The target, an N-acetyltransferase domain-containing protein (possibly a single domain of it): MIPDIRPLTFNDFNLFSPLVHELMGHTVDNSLLKQRYSEMFQQNYECFGIYDDENLIGVFGLWFMTRHYAGKSCEQDHVYILPENRNGGLGKKVFEWIFNYAISKGCETFELNSYVNNYPSHKFYMNLGYDIKGYHFVKHL

The starting design, a minibinder of 73 residues: SDYFVPEDLTPEQTIQAFEELIVIVEAKIARRSEKPFEELTPEQQRDLLLYQAFLKRIKADYAAYVAEQEALQ

Computed backbone of the complex, before any changes:
């Protein structure tokens, strides 16, 4: 299967937000999620849909930033593929597309965060060439 | 960040994924241990310590997962 990856805009929110809600476990009201995406789209952020024919089967976002220690960087965020579409190597093909896209944008590094107990994803990322670099600490205000 | 699930794995496939991850991380530690620790740069030292801690956690959670699956049998 060759992934069909298309850019999404904020006008597509109603199309892709069900997938984001599934990813998050429905922990945020849709109106709040919409307001947050409205803000995200005003930043160095791009959103993409993964399609099978005309059906949306996945969603992900890319953040672009420059880090003084790493140069131009692309951070992968909210990568979600529908459960029924996972067991065919699609995730690898999606990330290979992302790497090529980010390289074309002048990026020197790729970044993401993964939960400490998501060992299948850790294997997946290490096979793609990621290294673990530290802990991510969060404080809620 | 966060929530990516690359494959829906059976318990047997999850065990295999743990075992393969351990091998990958052991190889990364081995490559970073070719010199004495004190001869590594500060960045190399941090990377090695982080991989060692990561391996320890993986092995503990692997053992716990295997025990959990055996209890369900």
């Amino acid at each position: 299967m060759i992934p069909d990856i298309r850019p999404l805009t904020f006008n597509d929110f109603n199309l892709f937000s069900p997938l984001v809600h599934e990813l998050m476990g429905h922990t945020v009201d849709n109106s709040l999620l919409k307001q947050r995406y409205s803000e995200m789209f005003q930043q160095n952020y791009e959103c993409f849909g993964i399609y099978d024919d005309e059906n949306l089967i996945g969603v992900f976002g890319l953040w672009f930033m420059t880090r003084h220690y790493a140069g131009k960087s692309c951070e992968q965020d909210h990568v979600y593929i529908l459960p029924e579409n996972r067991n065919g190597g699609l995730g690898k093909k999606v990330f290979e597309w992302i790497f090529n896209y980010a390289i074309s944008k002048g990026c020197e590094t790729f970044e993401l965060n993964s939960y400490v107990n998501n060992y299948p994803s850790h294997k997946f990322y290490m096979n793609l060439g990621y290294d673990i670099k530290g802990y991510h600490f969060v404080k809620h205000l | 960040s966060d929530y990516f699930v690359p494959e829906d794995l059976t318990p047997e496939q999850t065990i295999q994924a743990f075992e393969e991850l351990i091998v990958i991380v052991e190889a990364k530690i081995a490559r970073r241990s070719e010199k004495p620790f004190e001869e590594l740069t500060p960045e190399q030292q941090r990377d090695l310590l982080l991989y060692q801690a990561f391996l320890k956690r993986i092995k503990a959670d692997y053992a716990a997962y295997v025990a959990e699956q055996e209890a369900l049998q």

The site centres on a target helix bearing Tyr119, Pro120, His122, Lys123 and Met126, and on the loop from Asp131 to Tyr135 that follows it. The binder lays two helices over this surface, while its N-terminal loop reaches toward target Val79 and Asn113. Every structure and outcome here comes from computer prediction, and none from a laboratory measurement. Each variant is built on, and compared with, the best design up to that point, called the parent sequence.

In which direction does p.Pro6Leu + p.Leu21Tyr push predicted binding? Downward. In the parent sequence, binder Pro6 rests on target Ser121 and Phe124, and Leu21, in the binder's first helix, sits among target Tyr119, His122 and Lys123. The variant cannot be placed reliably on the target, so its contacts are unknown. Tyrosine may be too bulky for the leucine's niche, but either substitution could be responsible.

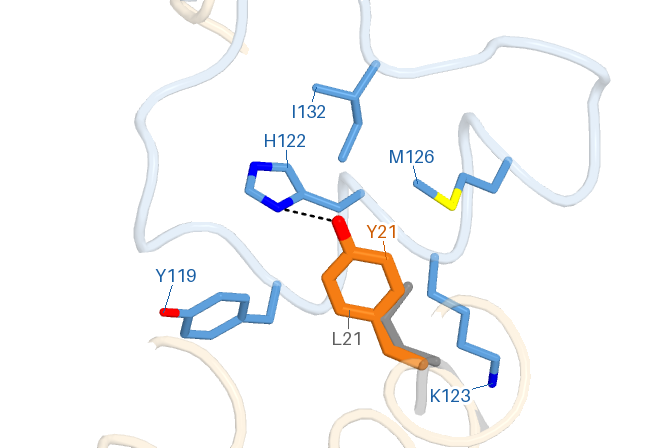
Binder p.Leu21Tyr, with the old side chain in gray, the new one in orange, and target Tyr119, His122, Lys123, Met126 and Ile132 in blue. Dashes in these pictures mark polar contacts in a single prediction; some don't hold up in repeat predictions, and the text doesn't count them.

Suppose someone swaps in p.Val5Glu + p.Ile24Glu + p.Asp47Leu. Would that be an upgrade for modelled binding? No, a downgrade. Binder Val5 and Ile24 originally lie against target Arg86 and Met126, respectively, and Asp47, in the binder's second helix, forms a salt bridge with target Lys133. No dependable arrangement emerges for the variant. Putting a charge beside methionine and removing a partner for lysine are both plausible costs.

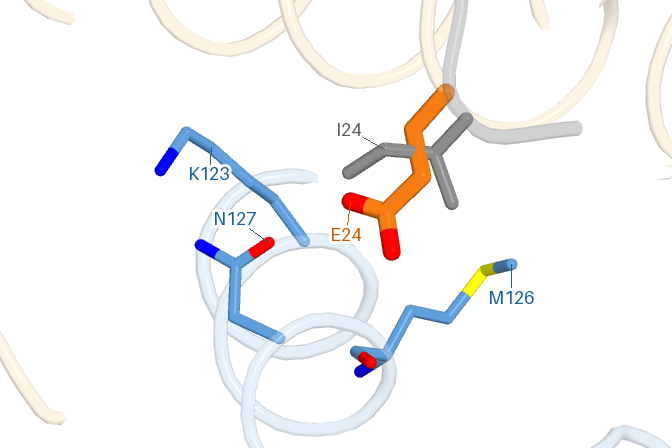
Binder p.Ile24Glu beside target Lys123, Met126 and Asn127.

Is p.Leu21Phe + p.Leu50Asp expected to strengthen the binder's hold on the target? No, predicted binding gets weaker. Binder Leu50 normally covers target Ile132, Lys133 and Tyr135, a job for which a short, charged aspartate seems poorly suited. The larger ring at binder position 21 might also crowd the target helix. With the modelled complex uncertain, both explanations remain inferences.

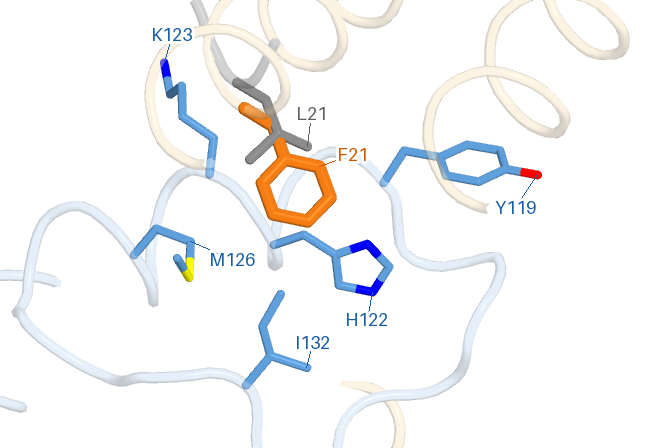
Binder p.Leu21Phe among target Tyr119, His122, Lys123, Met126 and Ile132.

Does the p.Ser1Tyr + p.Val25Tyr + p.Phe54Val variant represent an improvement in computed binding? No; it is about the same. Binder Ser1 only grazes the target, whereas Tyr1 lies against target Asn113, Ser114, Tyr115 and His136. Binder Tyr25 keeps the valine's contact with target Met126 and adds Ile132. Shrinking binder Phe54 gives up target His122 and Met126, leaving Ile132. Gains and losses may cancel, and the parent sequence stays.

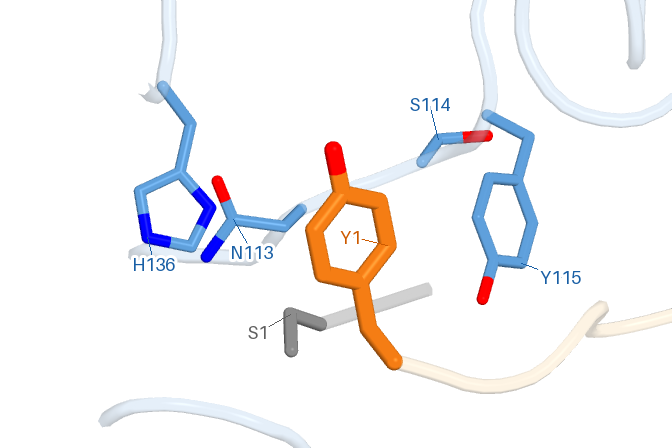
Binder p.Ser1Tyr near target Asn113, Ser114, Tyr115 and His136, with the old binder laid onto the new pose.

True or false: with p.Tyr3Ser + p.Leu9Trp + p.Leu21Tyr, the binder is predicted to bind less well than the parent sequence. True. In the parent's loop, Tyr3 touches target Tyr115 and Leu9 touches target Pro120; where the variant sits is unclear. Tyrosine at binder position 21 again accompanies a setback, although losing one loop ring and adding another could matter too.

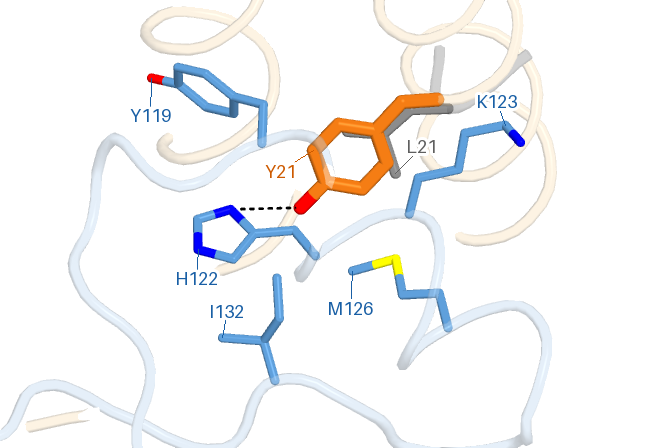
Binder p.Leu21Tyr facing target Tyr119, His122, Lys123, Met126 and Ile132.

Which way does p.Glu7Phe move predicted binding? Nowhere; it stays roughly put. Glu7, in the binder's loop, hardly reaches the target stretch from Arg86 to Gly89. Phenylalanine instead settles against target Pro120 and Phe124, and the backbone of binder Val5 gains a hydrogen bond to target Arg86. These reasonable-looking contacts bring no evident benefit, and the substitution is not kept.

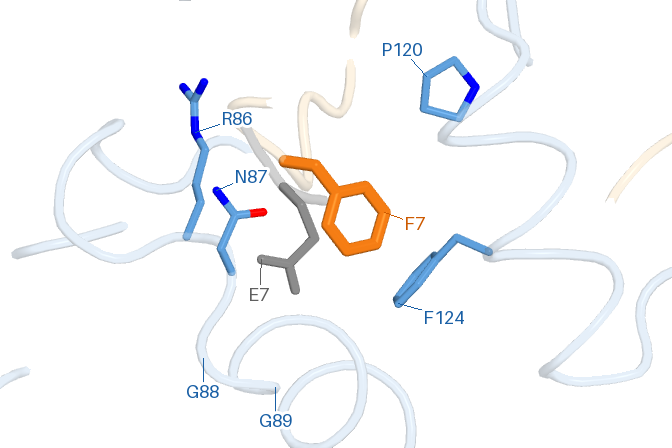
Binder p.Glu7Phe with target Arg86 to Gly89, Pro120 and Phe124.

Would swapping in p.Phe18Tyr be an upgrade for computed binding? No, more of a wash. Either ring, projecting from the binder's first helix, leans on target Tyr119, and the added hydroxyl finds no hydrogen-bond partner on the target. Binder Lys28 and Tyr51 pick up contact with target Met126, but the parent sequence is retained.

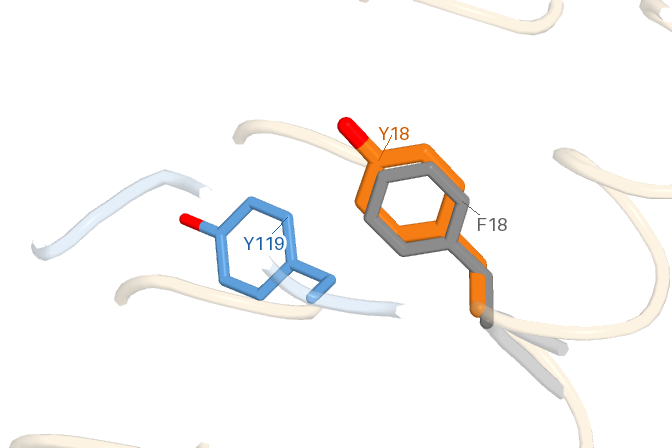
Binder p.Phe18Tyr next to target Tyr119.

Does p.Tyr51Gly strengthen the binder's modelled grip? No, it stays roughly where it was. Binder Tyr51 lies against target Asp131 and Ile132, hydrogen-bonding to the former and to the backbone of the latter. Glycine makes no lasting contact. New packing by binder Lys28 on target Met126 and Asp131, and by binder Leu50 on target Gly134, may compensate. Tyr51 stays, but a well-connected residue is evidently not always essential.

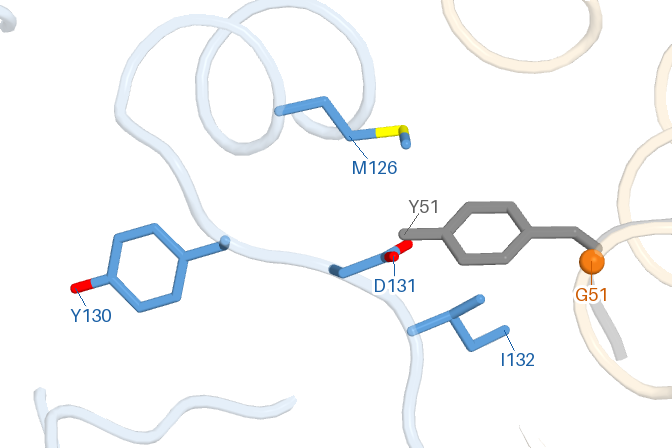
Binder p.Tyr51Gly opposite target Met126, Tyr130, Asp131 and Ile132.

Is the p.Glu7Ser + p.Leu21Ile + p.Arg32Tyr variant an improvement in predicted binding? No, a regression. Binder Glu7 has little contact to lose, but Arg32 supplies a salt bridge to target Asp131 that tyrosine cannot reproduce. Isoleucine branches closer to the backbone than leucine and may fit binder position 21 less comfortably. The variant yields no trustworthy complex, and the effects cannot be separated.

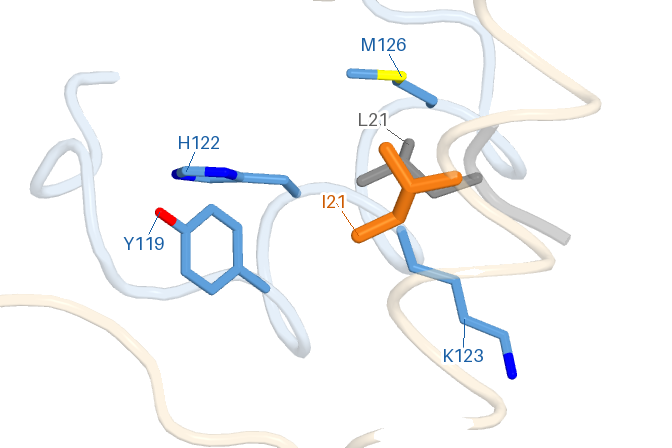
Binder p.Leu21Ile against target Tyr119, His122, Lys123 and Met126.

True or false: with p.Asp2Asn, computed binding falls short of the parent sequence. False; it is about as good. Binder Asp2 makes a backbone-to-backbone hydrogen bond with target Asn113, while asparagine bonds to the backbones of target Gln76 and Asn113. The negative charge seems dispensable in this setting. The starting design remains the parent sequence.

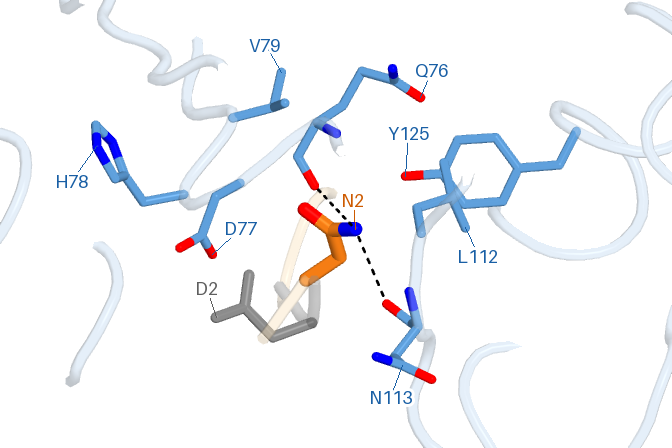
Binder p.Asp2Asn near target Gln76 to Val79, Leu112, Asn113 and Tyr125.

In which direction does p.Ala17Glu push modelled binding? Upward. Ala17, in the binder's first helix, scarcely reaches target Lys123. The longer glutamate lies along that lysine and forms a salt bridge with it, the likeliest source of the gain. The binder's loop also shifts: Asp2 gains hydrogen bonds to target Ser114 and the Tyr115 backbone, while binder Tyr3 and Phe4 shed some contacts. This variant becomes the parent sequence.

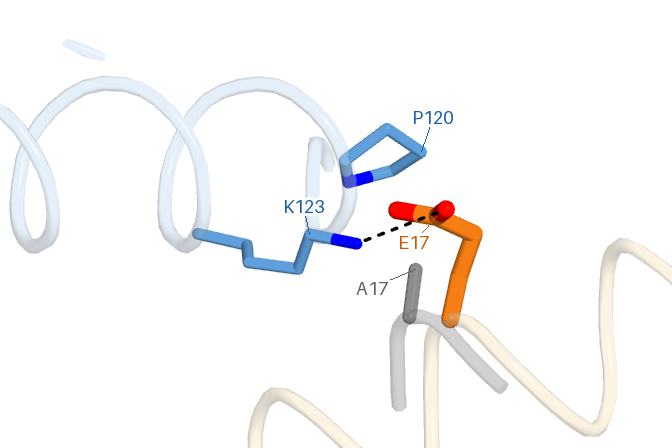
Binder p.Ala17Glu beside target Pro120 and Lys123.

Suppose p.Asp2Pro goes in next. Would that upgrade predicted binding? No, it is a large downgrade. Binder Asp2 now hydrogen-bonds with target Asn113, Ser114, Tyr115, Asn118 and Tyr125. Proline merely touches Ser114 and Tyr115, and binder Ser1 loses its backbone bond to target Asp77. Proline has no backbone NH and restricts how the chain bends, so the damage may reflect loop shape as well as lost bonds.

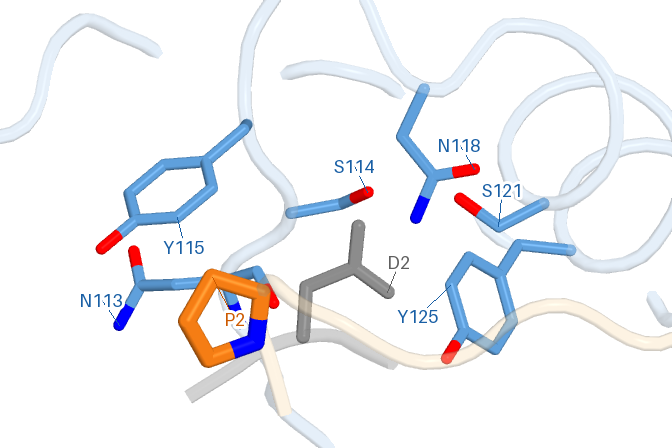
Binder p.Asp2Pro among target Asn113, Ser114, Tyr115, Asn118, Ser121 and Tyr125.

Does p.Asp2Gly + p.Phe4Pro + p.Ile24Thr tighten the computed hold on the target? No, it gets far weaker. In the parent sequence, binder Asp2 has its polar network, Phe4 only brushes the target, and Ile24 rests on target Lys123 and Met126. The variant finds no convincing placement. Flexible glycine and rigid proline could unsettle the loop, while threonine offers the methionine less nonpolar surface.

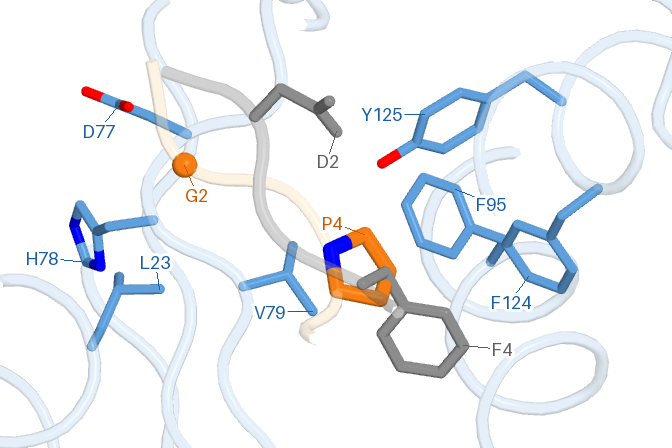
Binder p.Asp2Gly + p.Phe4Pro with target Leu23, Asp77 to Val79, Phe95, Phe124 and Tyr125.

Does the p.Asp2Phe + p.Tyr3Met + p.Phe4Met variant improve expected binding? No; it is neither clearly better nor worse. Binder Phe2 gives up the aspartate's bonds but touches target Tyr115, and binder positions 2 and 4 pair backbone to backbone with target His78 and Val79, respectively. Binder Met3 reaches target Gln76, Phe95, Leu112 and Tyr125 as well as Val79, the tyrosine's partner. The loop apparently has an alternative fit, though it is not carried forward.

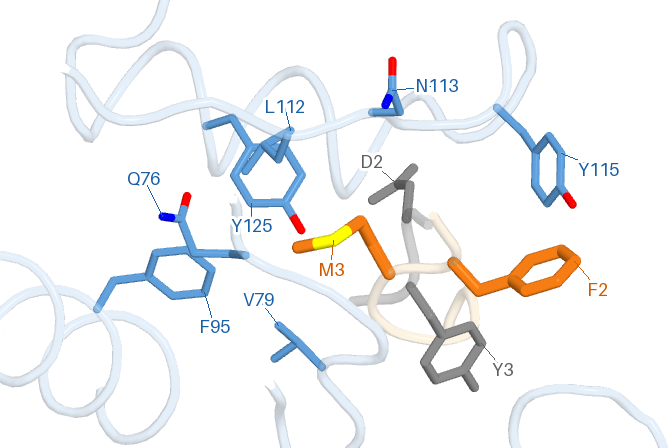
Binder p.Asp2Phe + p.Tyr3Met with target Gln76, Val79, Phe95, Leu112, Asn113, Tyr115 and Tyr125.

True or false: with p.Thr14Met + p.Phe54Tyr, predicted binding drops below that of the parent sequence. False; it is better now. Binder Thr14 has no consistent partner, whereas methionine reaches target Pro120. Binder Tyr54 preserves the ring's packing on target His122, Met126 and Ile132, adds Tyr119, and hydrogen-bonds to His122. Nearby, binder Arg57 gains a bond to target Asn117. Either substitution could account for the improvement, and both enter the parent sequence.

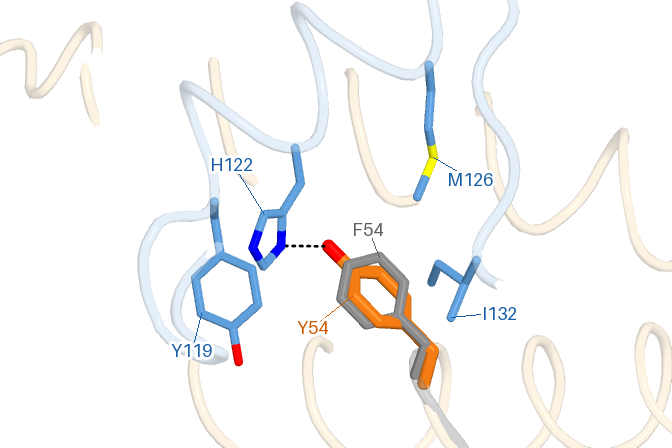
Binder p.Phe54Tyr among target Tyr119, His122, Met126 and Ile132.

Where does p.Tyr3Leu send modelled binding? Nowhere much. In this parent sequence, binder Tyr3 contacts target Val79, Phe95, Phe124 and Tyr125, with a backbone bond to Ser121. Leucine instead meets target Gln76, Asp77, Val79 and Leu112 and pairs with the Val79 backbone, while binder Arg57 loses its bond to target Asn117. It looks like an even trade, and tyrosine stays.

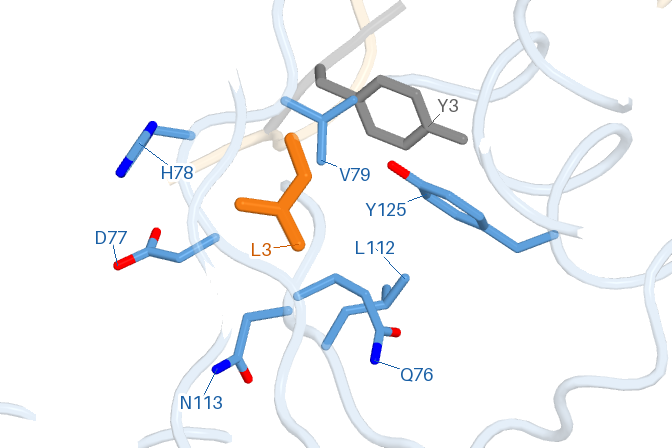
Binder p.Tyr3Leu near target Gln76 to Val79, Leu112, Asn113 and Tyr125.

If someone introduces p.Glu20Trp + p.Arg57Tyr, is that an upgrade for computed binding? No, a downgrade. Tryptophan still touches target Lys123 but cannot make the salt bridge of binder Glu20. Binder Arg57 contacts target Val116 and bonds to Asn117, whereas tyrosine only skims target Tyr119. Binder Asp2 also loses bonds. The missing charge pair is a plausible cause, though it is not isolated here.

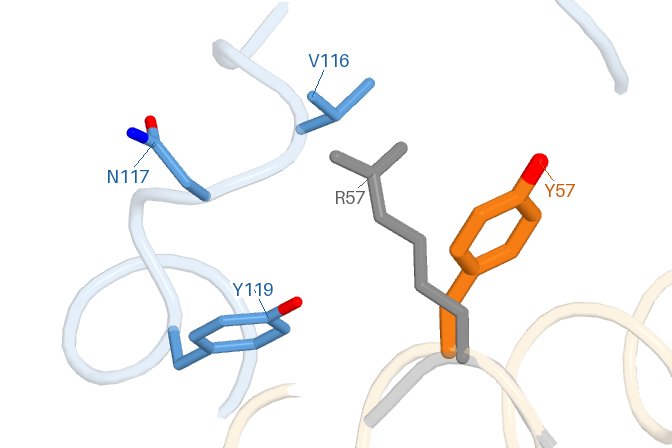
Binder p.Arg57Tyr beside target Val116, Asn117 and Tyr119.

Is p.Phe18Leu + p.Ile24Tyr predicted to strengthen the binder's hold? No, it becomes much weaker. Binder Leu18 still meets target Tyr119. Binder Tyr24 keeps target Met126 and bonds to its backbone, but loses the isoleucine's contact with Lys123. In the binder's loop, Ser1 and Asp2 lose hydrogen bonds as Tyr3 and Phe4 gain packing. These contacts do not readily explain so large a fall.

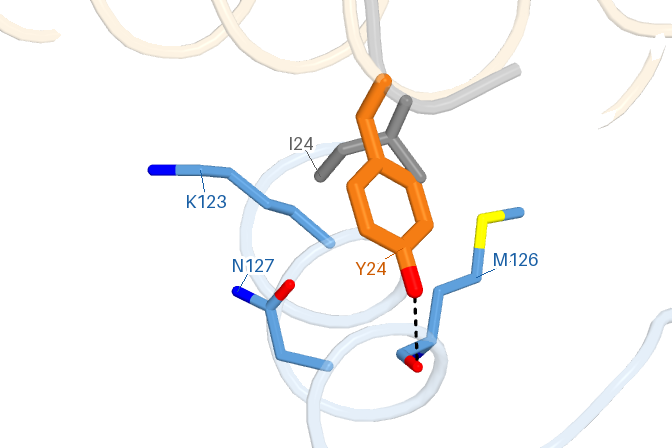
Binder p.Ile24Tyr facing target Lys123, Met126 and Asn127.

Does the p.Tyr3Ile + p.Pro6Thr + p.Ile58Leu variant represent an improvement in predicted binding? Yes, an improvement. Binder Ile3 keeps target Val79, Phe95 and Tyr125, adds Gln76, Asp77 and Leu112, and pairs with the Val79 backbone. Binder Val5 gains target Leu23 and Tyr80, although binder Asp2 loses some bonds. Binder positions 6 and 58 still touch target Pro120 and Tyr119, respectively. Isoleucine may suit this largely nonpolar pocket, but leucine and methionine make similar contacts without a gain, so the other substitutions may matter. All three are kept.

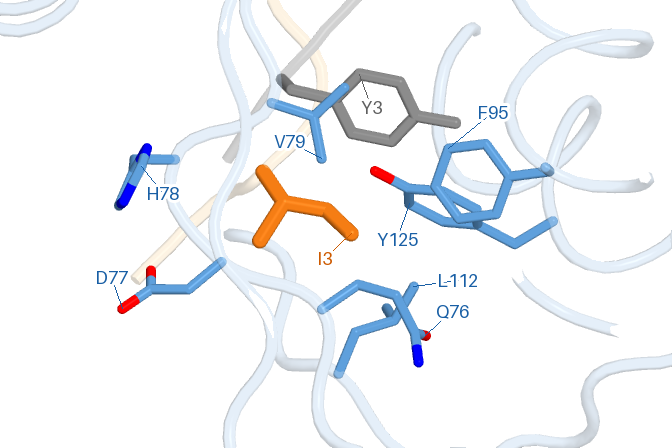
Binder p.Tyr3Ile among target Gln76 to Val79, Phe95, Leu112 and Tyr125.

That variant is the best overall. It differs from the start by p.Tyr3Ile + p.Pro6Thr + p.Thr14Met + p.Ala17Glu + p.Phe54Tyr + p.Ile58Leu, ranks far above it in predicted binding, and has a confidently modelled interface.

Its sequence: SDIFVTEDLTPEQMIQEFEELIVIVEAKIARRSEKPFEELTPEQQRDLLLYQAYLKRLKADYAAYVAEQEALQ

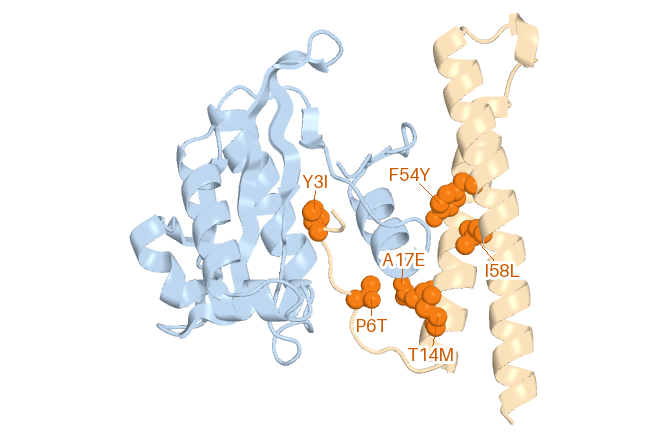
The whole final complex, with the target in pale blue, the binder in pale orange, and side chains that differ from the start as orange spheres.

What, then, does this target want from a binder? The predictions favor a nonpolar core over target Tyr119, Pro120, Met126 and Ile132, supplied by binder Met14, Phe18, Leu21, Ile24, Leu50, Tyr54 and Leu58, with Tyr54 also bonding to target His122. Around it they favor complementary charges: binder Glu17 and Glu20 for target Lys123, binder Lys28 and Arg32 for target Asp131, and binder Glu43 and Asp47 for target Lys133. Of these, only Glu17 shows its benefit in a single substitution. In the binder's loop, the favored arrangement has a hydrophobic side chain at position 3 and backbone pairing with target Val79.

The predictions argue against proline at binder position 2. They also suggest leaving binder Leu21 and Ile24 alone, keeping charge away from Leu50 and preserving the salt bridges, although that evidence comes from combined substitutions. Binder positions 7 and 51 appear more forgiving, and extra contacts alone do not guarantee better computed binding.